Researcher: What is the target, and where does the binder sit?

Modeller: It is a DUF1572 domain-containing protein from Bacteroidota. The binder, a nanobody, sits against charged helices and neighbouring loops. All structures and binding effects here are computed, not measured.

Researcher: The target sequence is: MKLNKEIQRDISSRLNESLERIETCLDLINETELWWAPNAQCNSIGNQILHLEGNVRQYLISGLGGKQDVRKRNFEFSTNSGFSKEELLEKLKGTLRDSLDIISKLKEEQLLDVKKIQVYELNGLSILIHVTEHFSYHTGQIALLTKLIKIQDLGFYAGLDLA

The starting nanobody is: QVQLVESGGALVQPGGSLRLSCAASGFTDDDYLMRWYRQAPGKEREWVAGMWSTTGSPSYEDSVKGRFTISRDDARNTVYLQMNSLKPEDTAVYYCNVLGEKQYWGQGTQVTVSS

The two are predicted to dock like this:
């Protein structure tokens, strides 16, 4: 079993798990709650989905995939209307699908090749770890905001024996 | 200055087909949402279909799924709505909409499905 194939499989599994959790959260909230935030220093669920999509597209589609970087990061945080939860989810799912295809085709040497992204110089492995970590971080925030809105268990581990 | 110009609206018989076009000029965003809306007389404007410029993934309102197809020609900066198996309830003014940093609307094109 090759190391790069294990890395690809684990990264893809973790990104898909986080996407599934985001979908669960979106199913529980309405279109007004999508843009709600507890205070001015917090980002809404809608802003966080836009931010996740932008990060994945910039790091994976552009950084690893070589496509032109068209990300406008400031817009991810200033937007507070205009997109539905279905539209935002479809954007994130589409970008993740394209990104997972890129990941599945990575060669071992690409894990060590350095790319410039934003102000950083990162090799392919560091890009994968960053995106996975960043995705999980914001998935956790989305889950927290959903609990603040709905005051209920999200069921992520239902039926599993974690003891 | 951004302009969206729809064309292709016509009178057609039930079961017929039309292709609507939306030509964009002056628009410079690379990450945006393209949408078609429609408004029947006396009704609120309703969403019909959408497509993100980045992924090309389409989505559709339930009543048009399988009959309508949204697509894009990047070379011509044009968005299309292919409408097949048209029904009288599809009669409406169809509007092109683009949402990026700002939202833009076209003028609308009339589609009438009638014997």
């Amino acid at each position: 079993m090759k190391l790069n194939k294990e890395i690809q499989r684990d990264i893809s599994s973790r990104l898909n798990e986080s996407l599934e959790r985001i979908e669960t959260c979106l199913d529980l909230i309405n279109e007004t709650e999508l843009w709600w935030a507890p205070n001015a220093q917090c980002n809404s669920i809608g802003n966080q989905i836009l931010h996740l999509e932008g990060n994945v597209r910039q790091y994976l589609i552009s950084g690893l995939g070589g496509k032109q970087d068209v990300r406008k990061r400031n817009f991810e945080f200033s937007t507070n209307s205009g997109f539905s939860k279905e539209e935002l989810l479809e954007k994130l799912k589409g970008t993740l699908r394209d990104s997972l295809d890129i990941i599945s085709k990575l060669k071992e040497e690409q894990l060590l090749d350095v790319k410039k992204i934003q102000v950083y110089e990162l090799n392919g492995l560091s890009i994968l770890i960053h995106v996975t970590e960043h995705f999980s971080y914001h998935t956790g925030q989305i889950a927290l905001l959903t609990k603040l809105i709905k005051i209920q268990d999200l069921g992520f581990y239902a039926g599993l024996d974690l003891a | 200055q951004v302009q969206l110009v729809e064309s292709g609206g016509a009178l057609v018989q039930p079961g017929g087909s039309l292709r609507l076009s939306c030509a964009a000029s002056g628009f410079t965003d690379d990450d945006y949402l393209m949408r078609w809306y429609r408004q029947a007389p006396g009704k609120e404007r309703e969403w019909v279909a959408g497509m993100w410029s980045t992924t090309g993934s389409p989505s559709y309102e339930d009543s048009v799924k399988g009959r309508f197809t949204i697509s894009r020609d990047d070379a011509r900066n044009t968005v299309y709505l292919q409408m097949n198996s048209l029904k009288p309830e599809d009669t409406a003014v169809y509007y092109c909409n683009v949402l990026g940093e700002k939202q833009y609307w076209g003028q609308g094109t009339q589609v009438t499905v009638s014997s």

Numbering is sequential along each chain, and all mutations are in the binder. Take G100V, where the CDR3 glycine only grazes target F75. Does binding get worse or better?

Modeller: Far worse, most likely, and no reliable pose emerges. Valine branches close to the backbone, which may not suit this loop's shape.

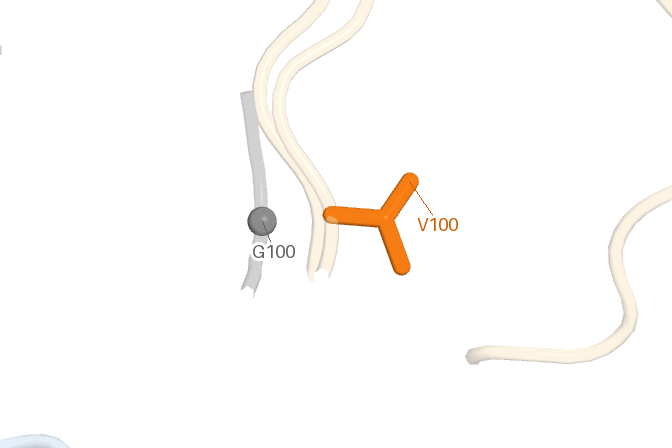
G100V has no target residue near enough to draw; close-ups show old side chains in gray, new ones in orange and target residues in blue. Here and below, any dashes link polar atoms that lie close in one sampled model; some don't hold up in repeat predictions, and the text doesn't count them.

Researcher: In D30E+T55G, CDR1's D30 rests on target V70, and CDR2's T55 on target G94 and T95. True or false: binding changes very little.

Modeller: False; predicted binding deteriorates sharply, with no dependable placement. Losing threonine's packing could matter, as could lengthening the acid, but this candidate cannot separate them.

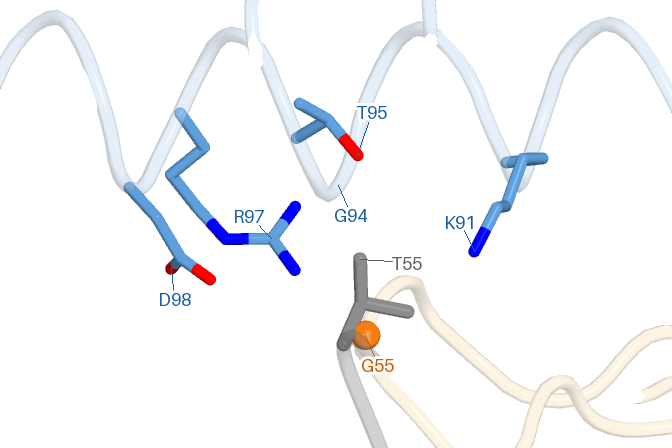
T55G is shown with target K91, G94, T95, R97 and D98.

Researcher: L99 in CDR3 lies against target G82 and F83. Is L99G a help, a hindrance or neither?

Modeller: A predicted help, making it the best design so far. Glycine just brushes target F83. Binder Q103 gains a hydrogen bond to the target's G82 backbone, while binder E101 loses its salt bridge to target K72. Leucine's shape may fit this loop poorly.

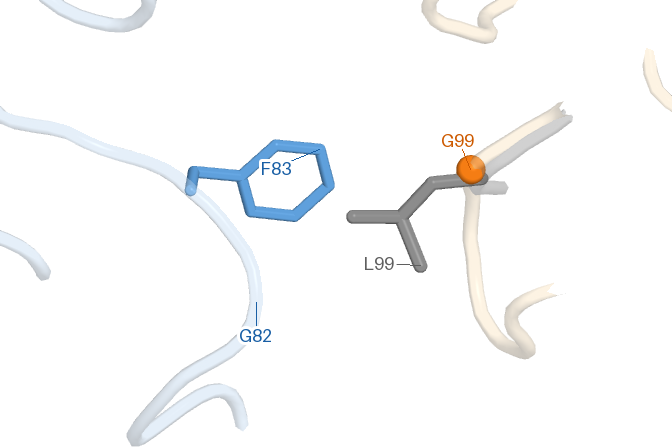
L99G is shown with target G82 and F83.

Researcher: S59 in CDR2 has no lasting target contact. I need a binder at least as good as the best design so far. Does adding S59I clear that bar?

Modeller: Yes, it is predicted to surpass it, so S59I stays. Isoleucine packs against target E86, E87 and E90, probably covering their nonpolar stems. Binder T55 gains contact with target K91 and hydrogen bonds to the backbone of G94 and T95, though binder Q103's bond goes.

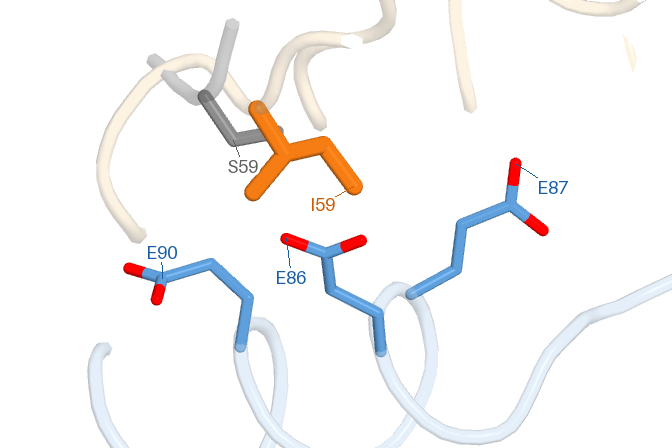
S59I is shown with target E86, E87 and E90.

Researcher: With D30 on target V70 and G99 skimming target F83, describe the change in predicted affinity from D30L+G99R.

Modeller: Predicted affinity holds about steady, so neither is kept. L30 still meets target V70, and R99 packs against target F83. Binder E101 regains its salt bridge, while T55 loses its recent gains. The mutations could be neutral or offset each other.

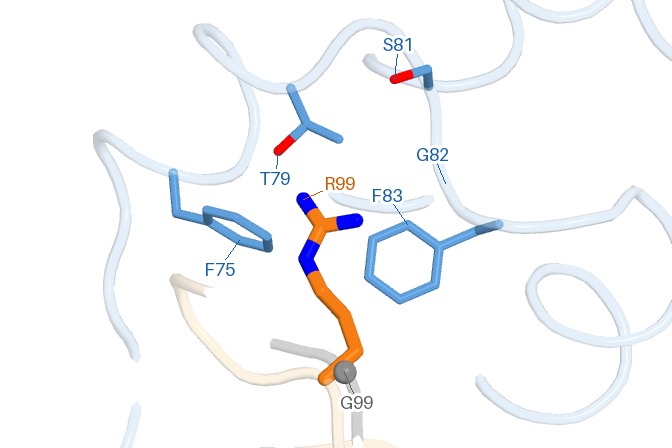
G99R is shown with target F75, T79, S81, G82 and F83.

Researcher: Should D30L alone, at that same contact with target V70, be avoided?

Modeller: Yes, predicted binding drops. Leucine still touches target V70, and binder T55 loses the same contacts as in the previous candidate, so contacts don't settle the cause. The comparison suggests that G99R compensates for D30L in the pair.

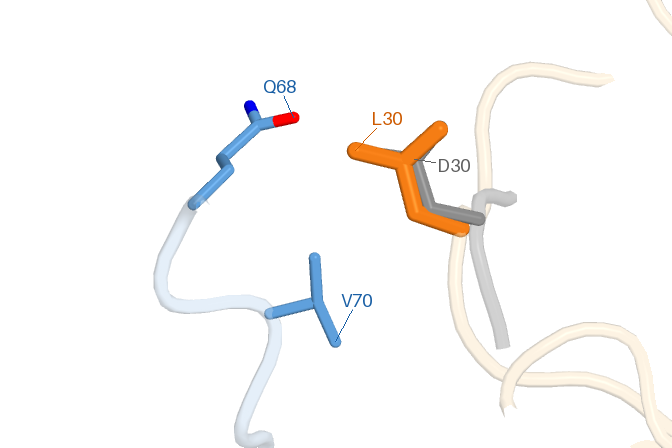
D30L is shown with target Q68 and V70.

Researcher: L33 in CDR1 sits against target F83 and E87. Is binding worse or better with L33F?

Modeller: Worse, most likely. Phenylalanine keeps the same partners, so perhaps its rigid ring fits between them less comfortably.

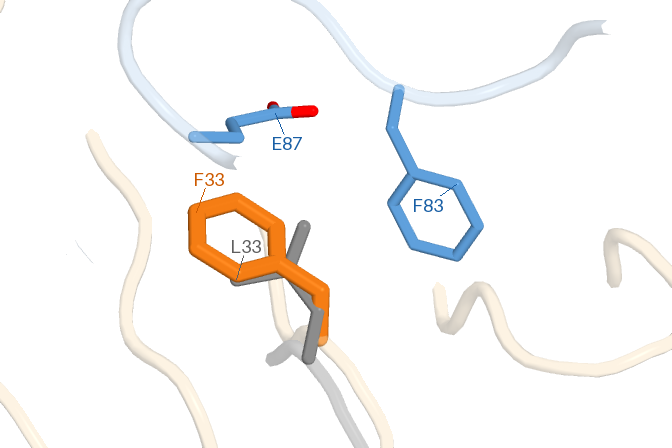
L33F is shown with target F83 and E87.

Researcher: L33F+G100K alters that leucine and the glycine now lightly touching target F75 and F83. True or false: binding hardly changes.

Modeller: False; modelled binding deteriorates. F33 meets only target E87. K100 packs against target F75 but brings positive charge near target R57 and K91. Repulsion is plausible, although L33F is unfavorable even alone.

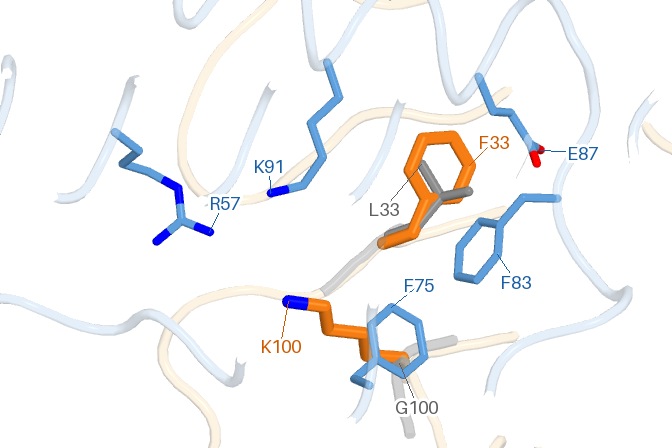
L33F+G100K is shown with target R57, F75, F83, E87 and K91.

Researcher: P58 in CDR2 makes no stable target contact, and G99 grazes target F83. What is your verdict on P58T+G99R?

Modeller: A predicted help, and it becomes the best design so far. R99 packs against target F83 and hydrogen bonds to the target's S81 backbone. Binder T58 brushes target E90 and binder S57 settles against it, while T55 loses the contacts gained with S59I. Unlike leucine, arginine has a flexible stem and a polar tip, which may suit this loop. Neither mutation appears alone, so the credit stays with the pair.

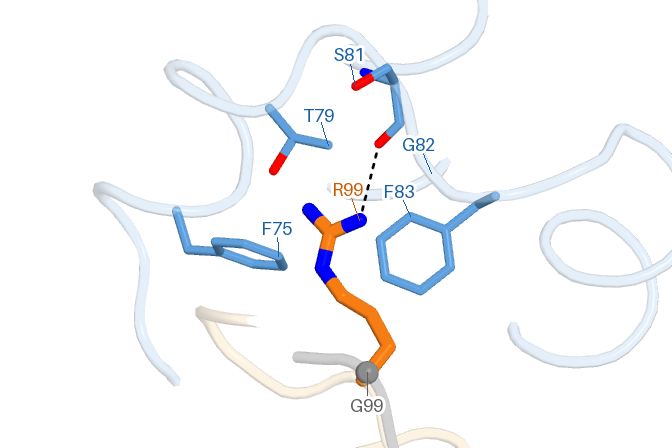
G99R is shown with target F75, T79, S81, G82 and F83.

Researcher: I59 lies across target E86, E87 and E90. Does I59K at least match the best design so far?

Modeller: No, it falls short in the predictions. Lysine packs only against target E90, without a salt bridge, although binder T55 regains contact with target T95. Nonpolar coverage seems more useful here than opposite charge.

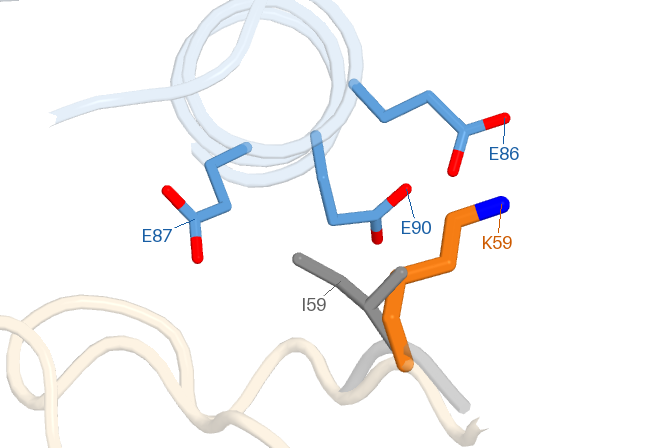
I59K is shown with target E86, E87 and E90.

Researcher: Back at L33, against target F83 and E87, how does predicted affinity respond to L33I?

Modeller: It stays about level, and leucine is retained. Isoleucine keeps both partners, suggesting that an aliphatic side chain of this size fits.

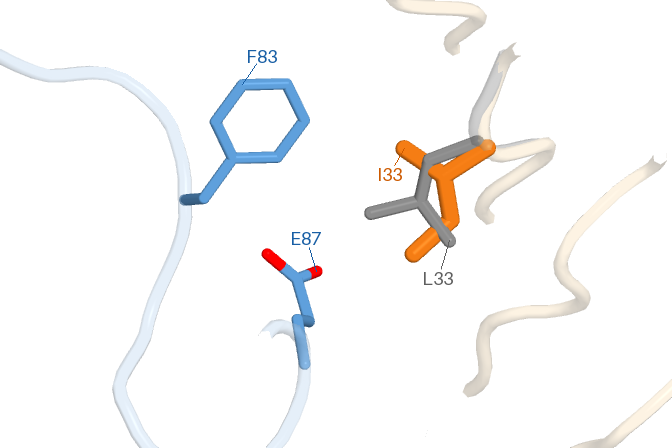
L33I is shown with target F83 and E87.

Researcher: W52 in CDR2 packs against target F83, E87 and K91 and hydrogen bonds to E87's backbone. Should W52E be avoided?

Modeller: Yes, predicted binding drops steeply, leaving no trustworthy pose. Glutamate lacks the broad ring and its hydrogen bond donor, and may also repel target E87.

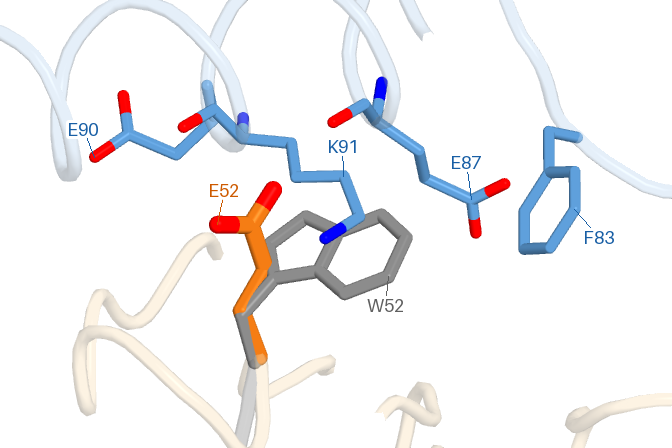
W52E, laid onto the earlier design's pose, is shown with target F83, E87, E90 and K91.

Researcher: D31Y+W52V replaces that tryptophan and CDR1's D31, which forms salt bridges with target R57 and K91 while lying near target E53's like charge. Worse or better?

Modeller: Far worse, most likely, with no convincing pose. Tyrosine cannot form those salt bridges, and valine cannot span the tryptophan's patch. Either loss might be enough.

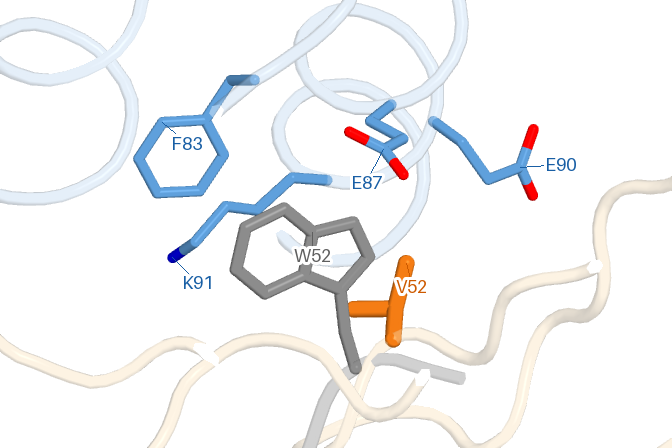
W52V is shown with target F83, E87, E90 and K91.

Researcher: In R35K+T58V, CDR1's R35 makes a salt bridge to target E87 and a hydrogen bond to the target's G82 backbone, while T58 grazes target E90. True or false: binding changes little.

Modeller: False; it is expected to weaken. K35 keeps the salt bridge but loses the hydrogen bond, and V58 still only brushes target E90. That points tentatively to position 35.

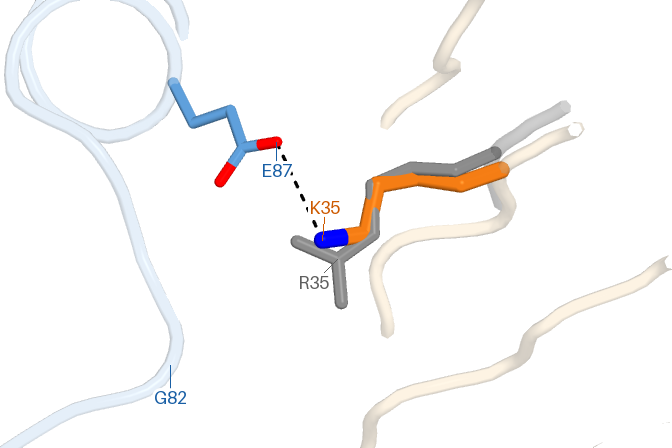
R35K is shown with target G82 and E87.

Researcher: And R35K alone, replacing the arginine linking target G82 and E87: help, hindrance or neither?

Modeller: A predicted hindrance, even without T58V. Again only the salt bridge survives. Arginine's forked tip can probably reach both partners where lysine's amine cannot.

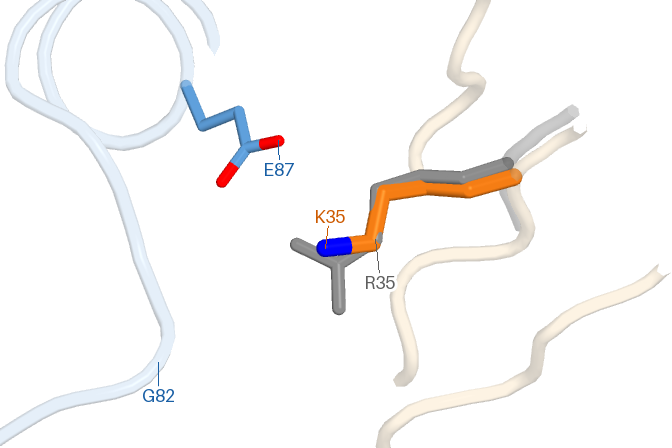
R35K alone is shown with target G82 and E87.

Researcher: Which design is best overall?

Modeller: The one carrying P58T+S59I+L99R relative to the start, with far better predicted binding and a confidently modelled interface.

Its sequence is: QVQLVESGGALVQPGGSLRLSCAASGFTDDDYLMRWYRQAPGKEREWVAGMWSTTGSTIYEDSVKGRFTISRDDARNTVYLQMNSLKPEDTAVYYCNVRGEKQYWGQGTQVTVSS

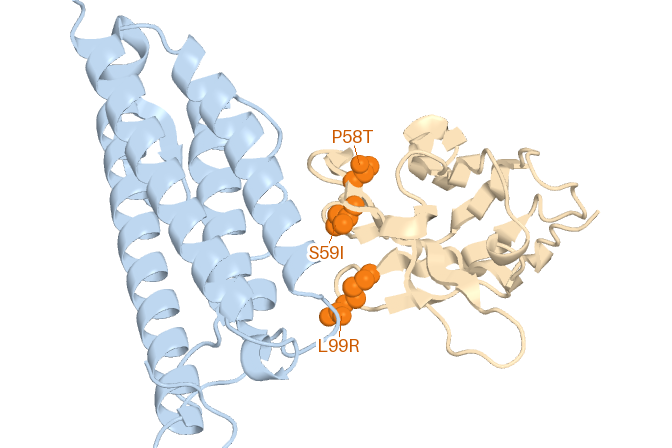
The final complex shows the target in pale blue and the binder in pale orange, with side chains that differ from the start as orange spheres.

Researcher: What does this target want from a binder?

Modeller: The predictions favor a core around target F83 and E87: binder W52 for broad packing and a backbone hydrogen bond, leucine or isoleucine at 33, and R35 to link target E87 and G82. They favor nonpolar I59 over the target's glutamate stems, and R99 against the target's S81 and F83, together with T58. Binder D31 supplies negative charge for target R57 and K91, and T55 rests on target G94, though neither is changed alone.

They also favor keeping binder D30 and G100, and avoiding leucine at 30 or 99, phenylalanine at 33, lysine at 35 or 59, glutamate at 52 and valine at 100. Lysine at 100 and valine at 52 are suspect, but appear only alongside other mutations.